The target is adenylate kinase from an unclassified Caudoviricetes virus.

Target sequence: MKIALTGKMRSGKDTVACMLTDDFTFTKVAFSDGIWETIKIVLPECLEAGVKPRGALIDVGQALREKFPTVWIDYTDREIRVLGDENVIITDCRQINEYEYLKKAGFTIVKVEALEHIRKERMKEKGEIIPDELFNNVTERTVDMLKADYIIHNNSTYHNLLGEVKDFYKWYFLHHTPDIKYMKLLKERGLYADREVHDS

Starting minibinder: MTPLLRQFIAELEELAREYTADGDYSFEQRKRLGKARERLYAAAAREVSSEEERRQLVSILVDASQAILSAAYRKAQ

Predicted structure:
């Protein structure tokens, strides 16, 4: 199973990712993984325990992307191929070329939605003072441009969110498991009729 | 559907016992159990031809699997 989570700031995307990794055995992969590895090898002085080196991640990411537009996507694609048949989740899709790669690679795009006032309350509860209008408008517009194959609503309790995630997993499994997907494809092309299996 | 459901519930219970017997609750062991469960859901889905019955059977097995595992992990404490 290959899925990518999208969602606006404080929609609960990270909570959904944790549910999927902990309870449904998804392995988390990130488009930023190659950037992190480059910093670890070439710029280890930018790393401090417990501190995300945002400046270095942006600078290294942009510098190599200018010469090699798909470099980080290609790194992540190789990482996914090593995982074989494992369930994969990506949560950091922020660019249209990343989205186009996900669609070509057969990922299901899952949007985590929450009402704006609920997201604002969550920011306030975390004590975050971020000028949303300046930075989030660019990121938020990218999220709006990405077509989702499924929407998970997070406007209620943790328990209700887990129910939404379970419903998504059941839907995904029925439509995207190779044996079920193959049979559905044959039916759509008129190459297979849905028949009873007789005990001979 | 009831005999088929009982068969797959019993198989889920056996998987839970097998994958928790050694006291290994690591992420790697949970991944192995997760894959074994998914193979079981796929096997169950192939036994029914109706999409509605398939959806119901898979839904019941997914929910039952989580309940069985929660009980197994509680006993292991």
């Amino acid at each position: 199973m290959k899925i990518a989570l999208t969602g606006k700031m404080r929609s609960g995307k990270d909570t959904v990712a944790c549910m999927l990794t902990d309870d449904f055995t998804f392995t988390k992969v990130a488009f930023s993984d190659g950037i992190w590895e480059t910093i670890k090898i070439v710029l280890p002085e930018c790393l401090e325990a417990g501190v995300k080196p945002r400046g270095a991640l942006i600078d290294v990411g942009q510098a190599l992307r200018e010469k090699f537009p798909t470099v980080w996507i290609d790194y992540t694609d190789r990482e996914i191929r090593v995982l074989g048949d494992e369930n994969v989740i990506i949560t950091d899709c922020r660019q249209i070329n990343e989205y186009e790669y996900l669609k070509k690679a057969g990922f299901t795009i899952v949007k985590v939605e929450a009402l704006e006032h609920i997201r604002k309350e969550r920011m306030k509860e975390k004590g975050e003072i971020i000028p949303d209008e300046l930075f989030n408008n660019v990121t938020e517009r990218t999220v709006d441009m990405l077509k989702a194959d499924y929407i998970i609503h997070n406007n209620s309790t943790y328990h209700n969110l887990l129910g939404e995630v379970k419903d998504f997993y059941k839907w995904y499994f029925l439509h995207h498991t190779p044996d079920i997907k193959y049979m559905k494809l044959l039916k759509e092309r008129g190459l297979y009729a849905d028949r009873e299996v007789h005990d001979s | 559907m009831t005999p088929l459901l009982r068969q797959f519930i019993a198989e889920l219970e056996e998987l839970a016992r097998e994958y928790t017997a050694d006291g290994d609750y690591s992420f790697e062991q949970r991944k192995r159990l997760g894959k074994a469960r998914e193979r079981l859901y796929a096997a169950a889905a192939r036994e029914v031809s109706s999409e509605e019955e398939r959806r119901q059977l898979v839904s019941i097995l997914v929910d039952a699997s989580q309940a069985i595992l929660s009980a197994a992990y509680r006993k292991a404490q």

Every structure and binding outcome here is a computed prediction, not a measurement.

Round 1. The binder's Arg30, in helix 2, grazes target Asp22 and Thr25. Would R30I strengthen the predicted grip?

Prediction: No, it weakens the grip, and no reliable pose emerges. A greasy side chain may suit this polar edge poorly.

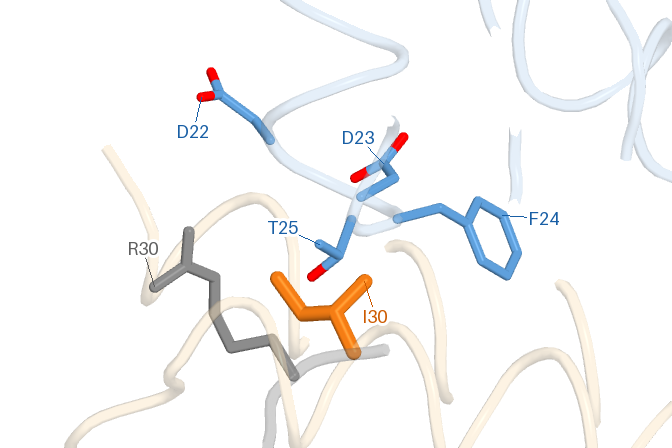
R30I near target Asp22 and Thr25, with the old side chain gray, the new one orange and target residues blue. The close-ups each come from a single predicted structure, whose polar contacts are dashed; the text follows the consensus of the predictions, so the two can differ.

Round 2. Binder Tyr41 (helix 2) rests on target Phe173. In helix 3, Glu51 has no lasting contact, while Gln66 lies against target Phe24 and hydrogen-bonds to Lys166. Does Y41M/E51D/Q66F reduce the modelled hold?

Prediction: Yes, the hold is reduced, and the placement is uncertain. Losing a ring at 41 or a polar tip at 66 could matter, but the edits cannot be separated.

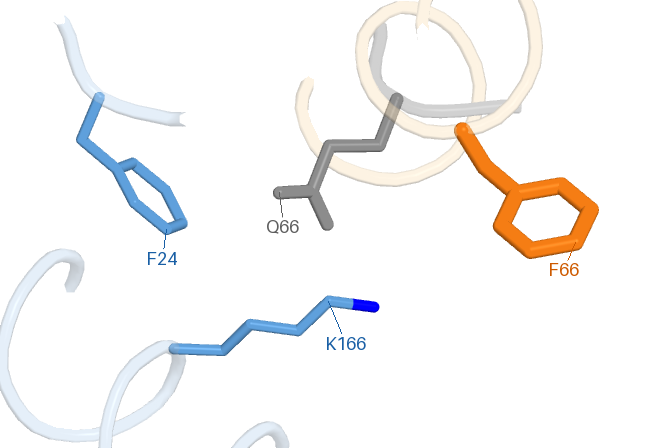
Q66F laid onto the earlier pose, beside target Phe24 and Lys166.

Round 3. How does Y41R, which replaces the binder ring touching target Phe173, fare against the parent sequence, the best design so far?

Prediction: It fares worse, without a dependable pose. The target's phenylalanine probably prefers an aromatic neighbor to a flexible, charged one.

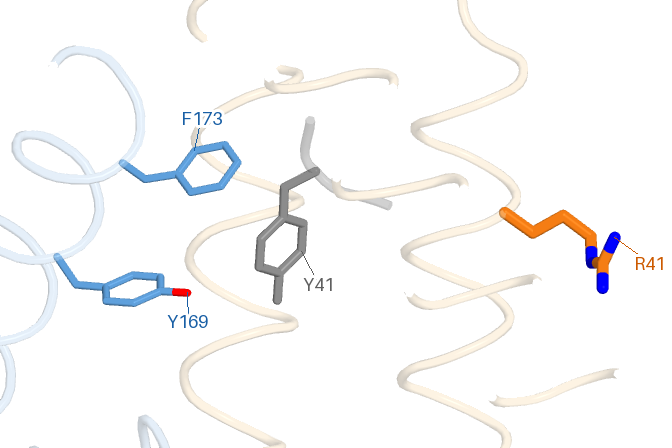
Y41R laid onto the earlier pose, near target Tyr169 and Phe173.

Round 4. Binder Ala42, in helix 2, brushes target Phe173 and Thr177. Does A42R do anything to predicted binding?

Prediction: Yes, it weakens it, leaving the docking unclear. Arginine may be too large for this spot.

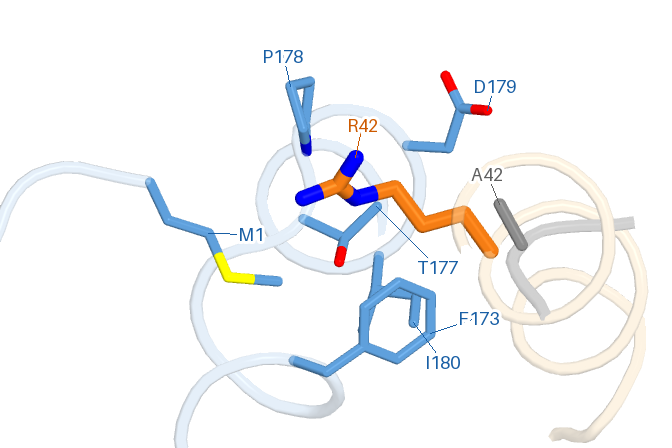
A42R laid onto the earlier pose, near target Phe173 and Thr177.

Round 5. Binder Glu38, in helix 2, hydrogen-bonds to target Asn87 and Tyr169 and leans on the latter. Would E38D make a stronger or weaker candidate?

Prediction: Weaker, it seems, with no trustworthy pose. Aspartate keeps the charge but is one carbon shorter, so it may not reach these partners.

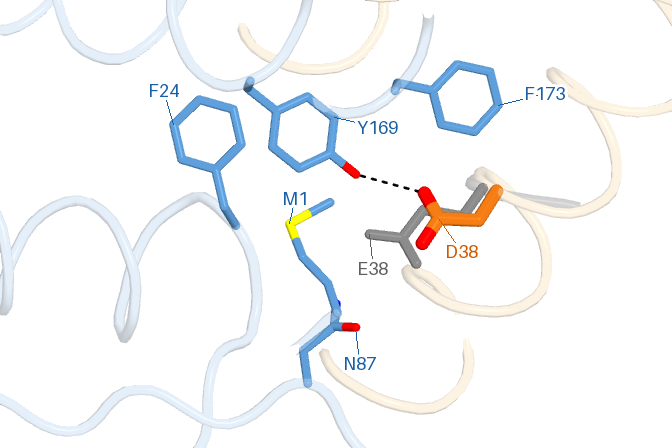
E38D near target Asn87 and Tyr169.

Round 6. Binder Lys35, in helix 2, lies along target Asp85 and Glu86, hydrogen-bonding to Asn87 and the Asp85 backbone. Does K35L retain less predicted affinity than the parent sequence?

Prediction: Yes, it retains less, and its position is unresolved. Leucine offers this acidic loop neither charge nor side-chain hydrogen bonds, a likely cost.

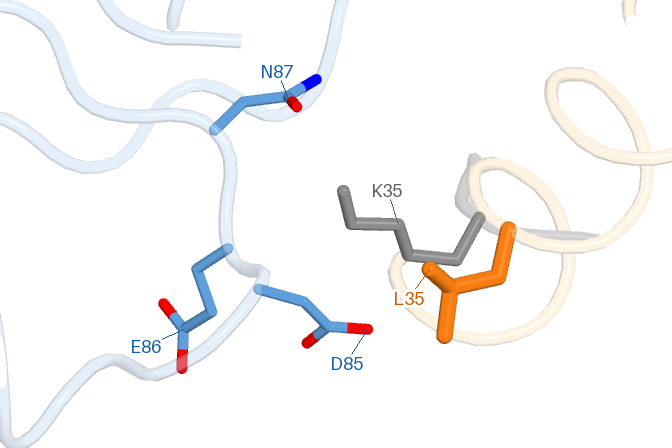
K35L laid onto the earlier pose, beside target Asp85, Glu86 and Asn87.

Round 7. Would E38R, replacing the binder's link to target Asn87 and Tyr169, strengthen the computed grip?

Prediction: No, it weakens it, and no convincing complex forms. Together with E38D, this suggests that both glutamate's length and its ability to accept hydrogen bonds matter.

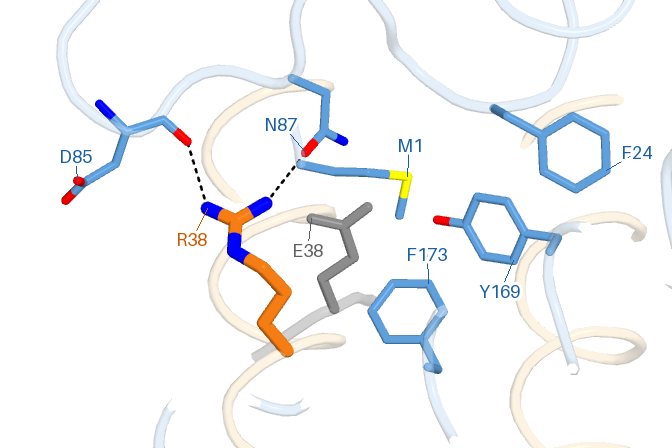
E38R near target Asp85, Asn87 and Tyr169.

Round 8. Binder Ser59, in helix 3, touches and hydrogen-bonds to target Lys170. Does S59Q reduce the modelled hold?

Prediction: Yes, the hold is reduced, and the pose is doubtful. Glutamine can also hydrogen-bond, but may need more room.

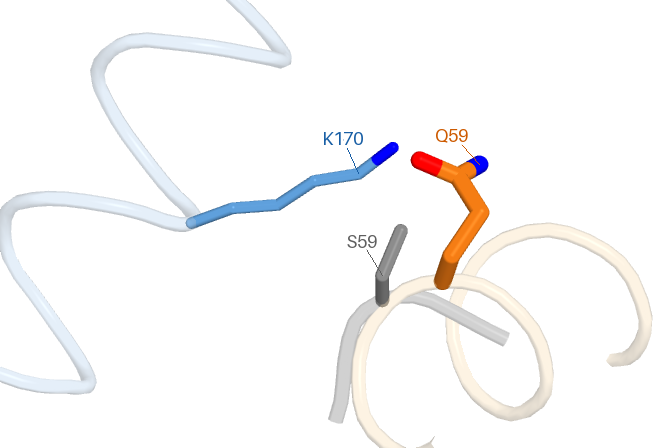
S59Q laid onto the earlier pose, beside target Lys170.

Round 9. How does S59T, at the same contact with target Lys170, compare with the parent sequence?

Prediction: It fares worse, again without a secure placement. The hydroxyl remains, so even an added methyl may crowd the starting arrangement.

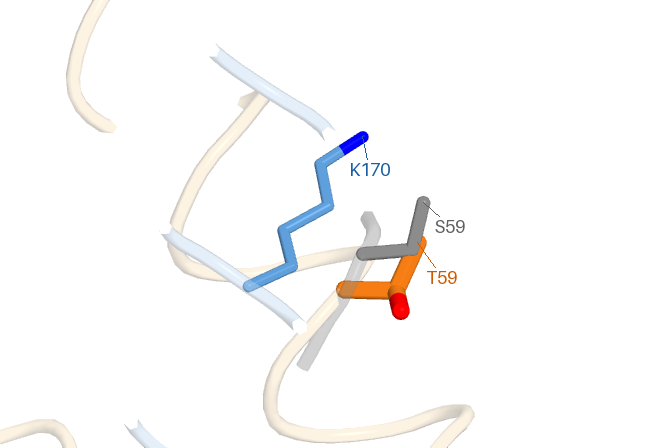
S59T beside target Lys170.

Round 10. Ser49, in a binder loop, has no regular target partner. Does S49Y affect predicted binding at all?

Prediction: Yes, it weakens it, and the binder finds no clear position. The contacts do not explain why.

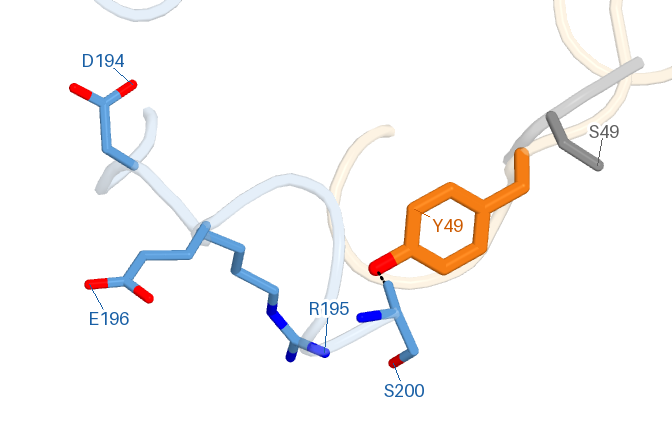
S49Y near target Asp194, Arg195 and Glu196.

Round 11. Binder Ala44, in helix 2, makes no consistent target contact. Would A44Y be a stronger or weaker candidate?

Prediction: Much stronger, it seems, and it becomes the parent sequence. Tyr44 has no steady partner either, but the pose shifts. Binder Arg39 gains a salt bridge to target Asp85, while binder Val58 and Leu61 meet target Lys170 and Phe173, respectively. Binder Ser59 and Asp63 let go of Lys170. The benefit appears indirect, perhaps through altered packing of the binder's helices.

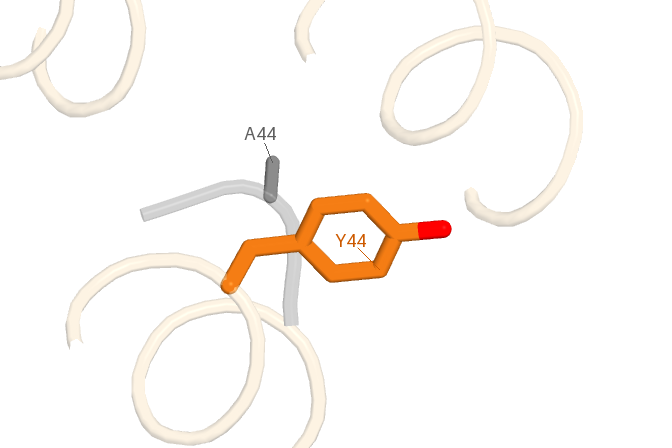
A44Y, with no target residue close enough to draw.

Round 12. Binder Arg46 (helix 2) rests against target Tyr192. In helix 3, Leu61 touches target Phe173 and Ser70 has no stable contact. Does R46K/L61F/S70L retain less predicted affinity?

Prediction: No, it holds more, and all three edits carry forward. Phe61 reaches target Phe24 as well as Phe173, while Lys46 and Leu70 lack steady partners. The pose moves again: binder Arg30 meets target Thr25, and binder Glu38 loses its bond to Tyr169. Aromatic packing may help, though no single edit can take the credit.

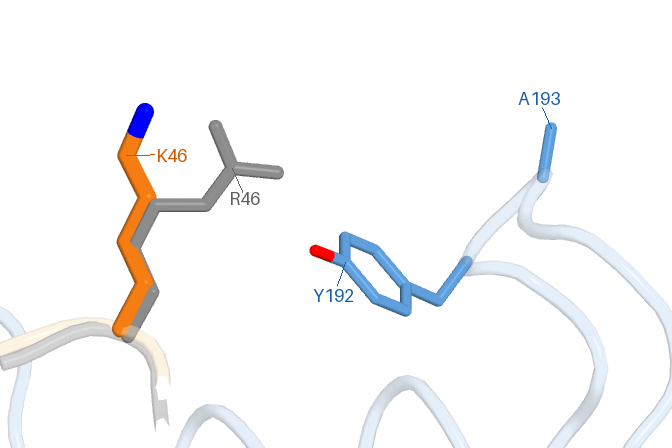
R46K near target Tyr192 and Ala193.

Round 13. Binder Arg37, in helix 2, only skims target Asp23 and Phe24. Would R37I strengthen the modelled grip?

Prediction: Yes, it strengthens binding, and the edit is kept. Ile37 has no persistent target contact. Binder Phe27 and Glu38 gain packing against target Thr27 and Phe173, respectively, while binder Phe61 leaves Phe24 and Val58 leaves Phe173. These mixed changes suggest an indirect effect without clearly explaining it.

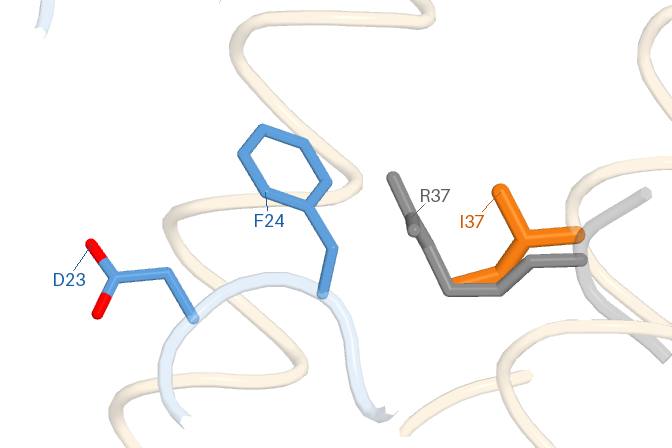
R37I near target Asp23 and Phe24.

Round 14. Binder Lys46 grazes target Tyr192, and Phe61 sits against target Tyr169 and Phe173. Binder Arg54, in helix 3, hydrogen-bonds to the backbone of target Leu174 and Thr177 and contacts Asp179. Does K46I/R54N/F61W reduce the predicted hold?

Prediction: Yes, the hold is greatly reduced. Ile46 meets target Met183 and Lys187, and Trp61 keeps both aromatic partners, but Asn54 scarcely reaches Leu174. Binder Lys35 and Glu38 lose their bonds to Asn87, and Tyr41 leaves Phe173. Shortening residue 54 is a plausible cause, though it is not tested alone.

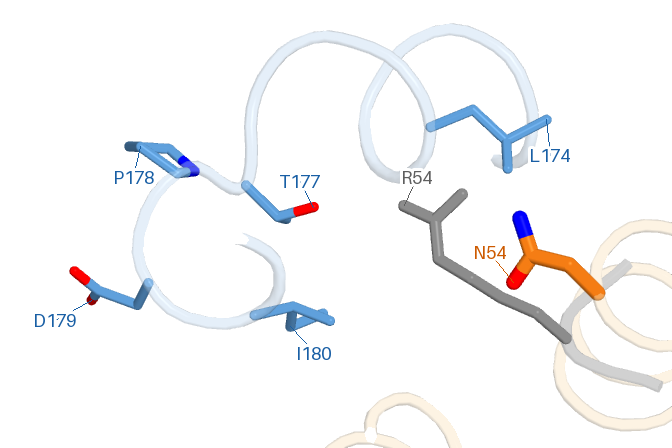
R54N near target Leu174, Thr177 and Asp179.

Round 15. Binder Leu70 now touches target Asp23. How does L70K compare with the parent sequence?

Prediction: It fares about equally and is not kept. Lys70 preserves the contact and adds a salt bridge to Asp23, perhaps too exposed to water to contribute much.

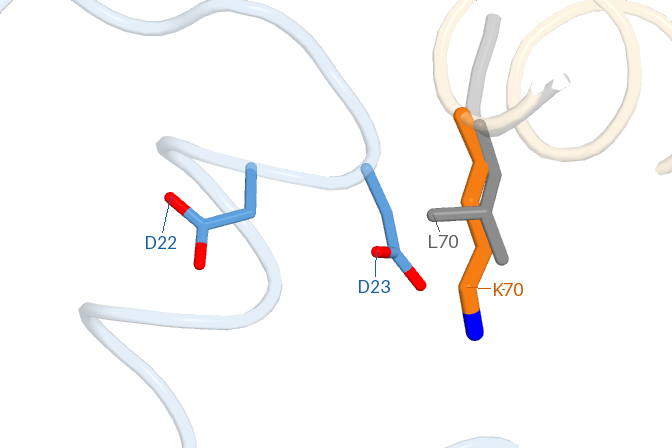
L70K near target Asp22 and Asp23.

Round 16. Binder Phe27, in helix 2, covers target Thr25 and Thr27. Does F27W do anything to computed binding?

Prediction: Not really, it is neutral, so Phe27 stays. Tryptophan also reaches target Phe26, but either ring seems to cover this surface adequately.

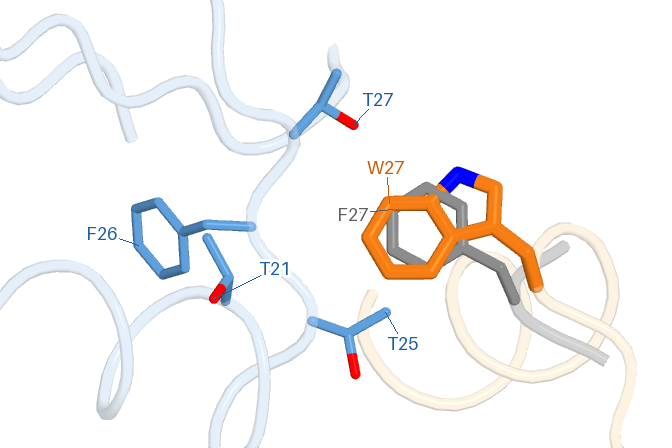
F27W against target Thr25, Phe26 and Thr27.

Round 17. Binder Tyr41 rests on target Phe173 and now hydrogen-bonds to Thr177. Would Y41F be a stronger or weaker candidate?

Prediction: Neither; it seems equivalent, and Tyr41 stays. Phe41 touches both target residues without the hydrogen bond, suggesting that the ring matters more than the hydroxyl.

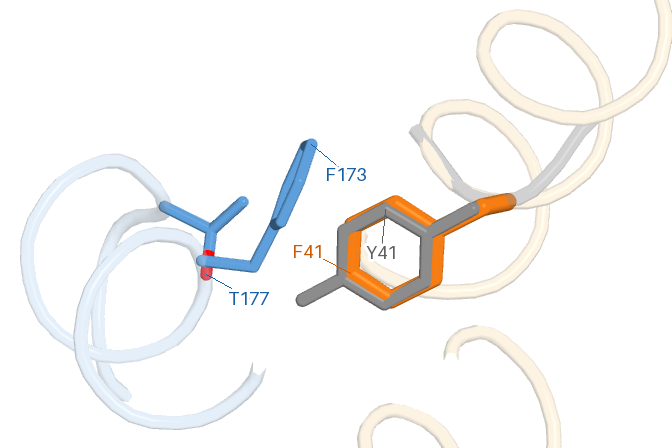
Y41F beside target Phe173 and Thr177.

Round 18. Binder Lys35 hydrogen-bonds to target Asn87 and the Asp85 backbone, while Lys46 and Ser49 brush target Tyr192 and Ile180, respectively. Does K35R/K46V/S49V retain less predicted affinity?

Prediction: Yes, far less. In a shifted pose, Arg35 forms a salt bridge to target Asp85 but lacks lysine's hydrogen bonds. Val46 meets target Ile180 and Lys184, and Val49 has no steady partner. Positive charge alone may not suffice at 35, though any of the three edits could be responsible.

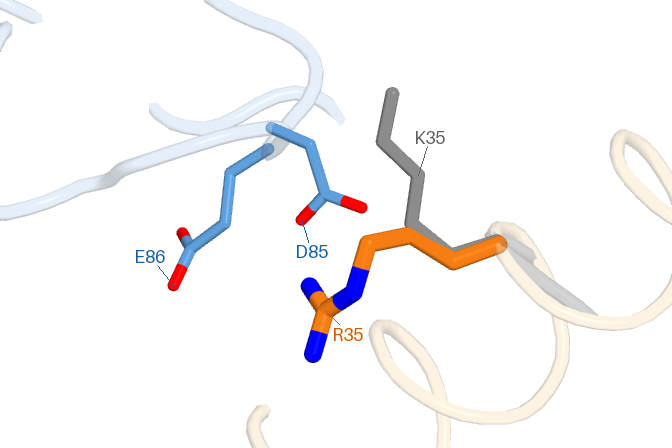
K35R beside target Asp85 and Glu86, with the old binder laid onto the new pose.

The best design is that of round 13, carrying R37I/A44Y/R46K/L61F/S70L. It is predicted to bind far better than the start, with a confidently modelled interface.

Final sequence: MTPLLRQFIAELEELAREYTADGDYSFEQRKRLGKAIERLYAAYAKEVSSEEERRQLVSIFVDASQAILLAAYRKAQ

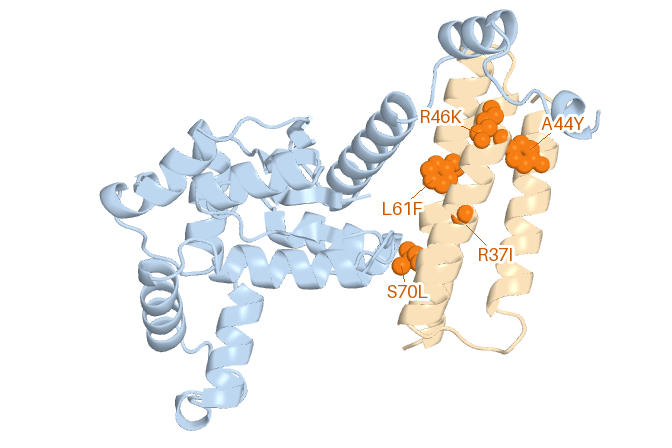
The final complex, with the target pale blue, the binder pale orange and side chains that differ from the start as orange spheres.

The predictions favor a binder that covers the target's Phe24, Tyr169, Phe173 and Leu174 with nonpolar side chains: a ring at 41, phenylalanine at 61 and valines at 58 and 62. Around this patch, they favor polar residues with the right reach. Binder Lys31, Lys35 and Glu38 engage the target's Asp85–Asn87 loop, Arg54 reaches the backbone at Leu174 and Thr177, and Asp63 and Gln66 meet Lys166. Tyr44 and Ile37 appear to help without steady target contact.

The predictions argue against shortening or reversing the charge of binder Glu38, placing aliphatic residues at 30 or 35, putting arginine at 41 or 42, and, at least in the starting pose, enlarging Ser59. Extra contacts at binder positions 27 and 70 bring no clear predicted gain.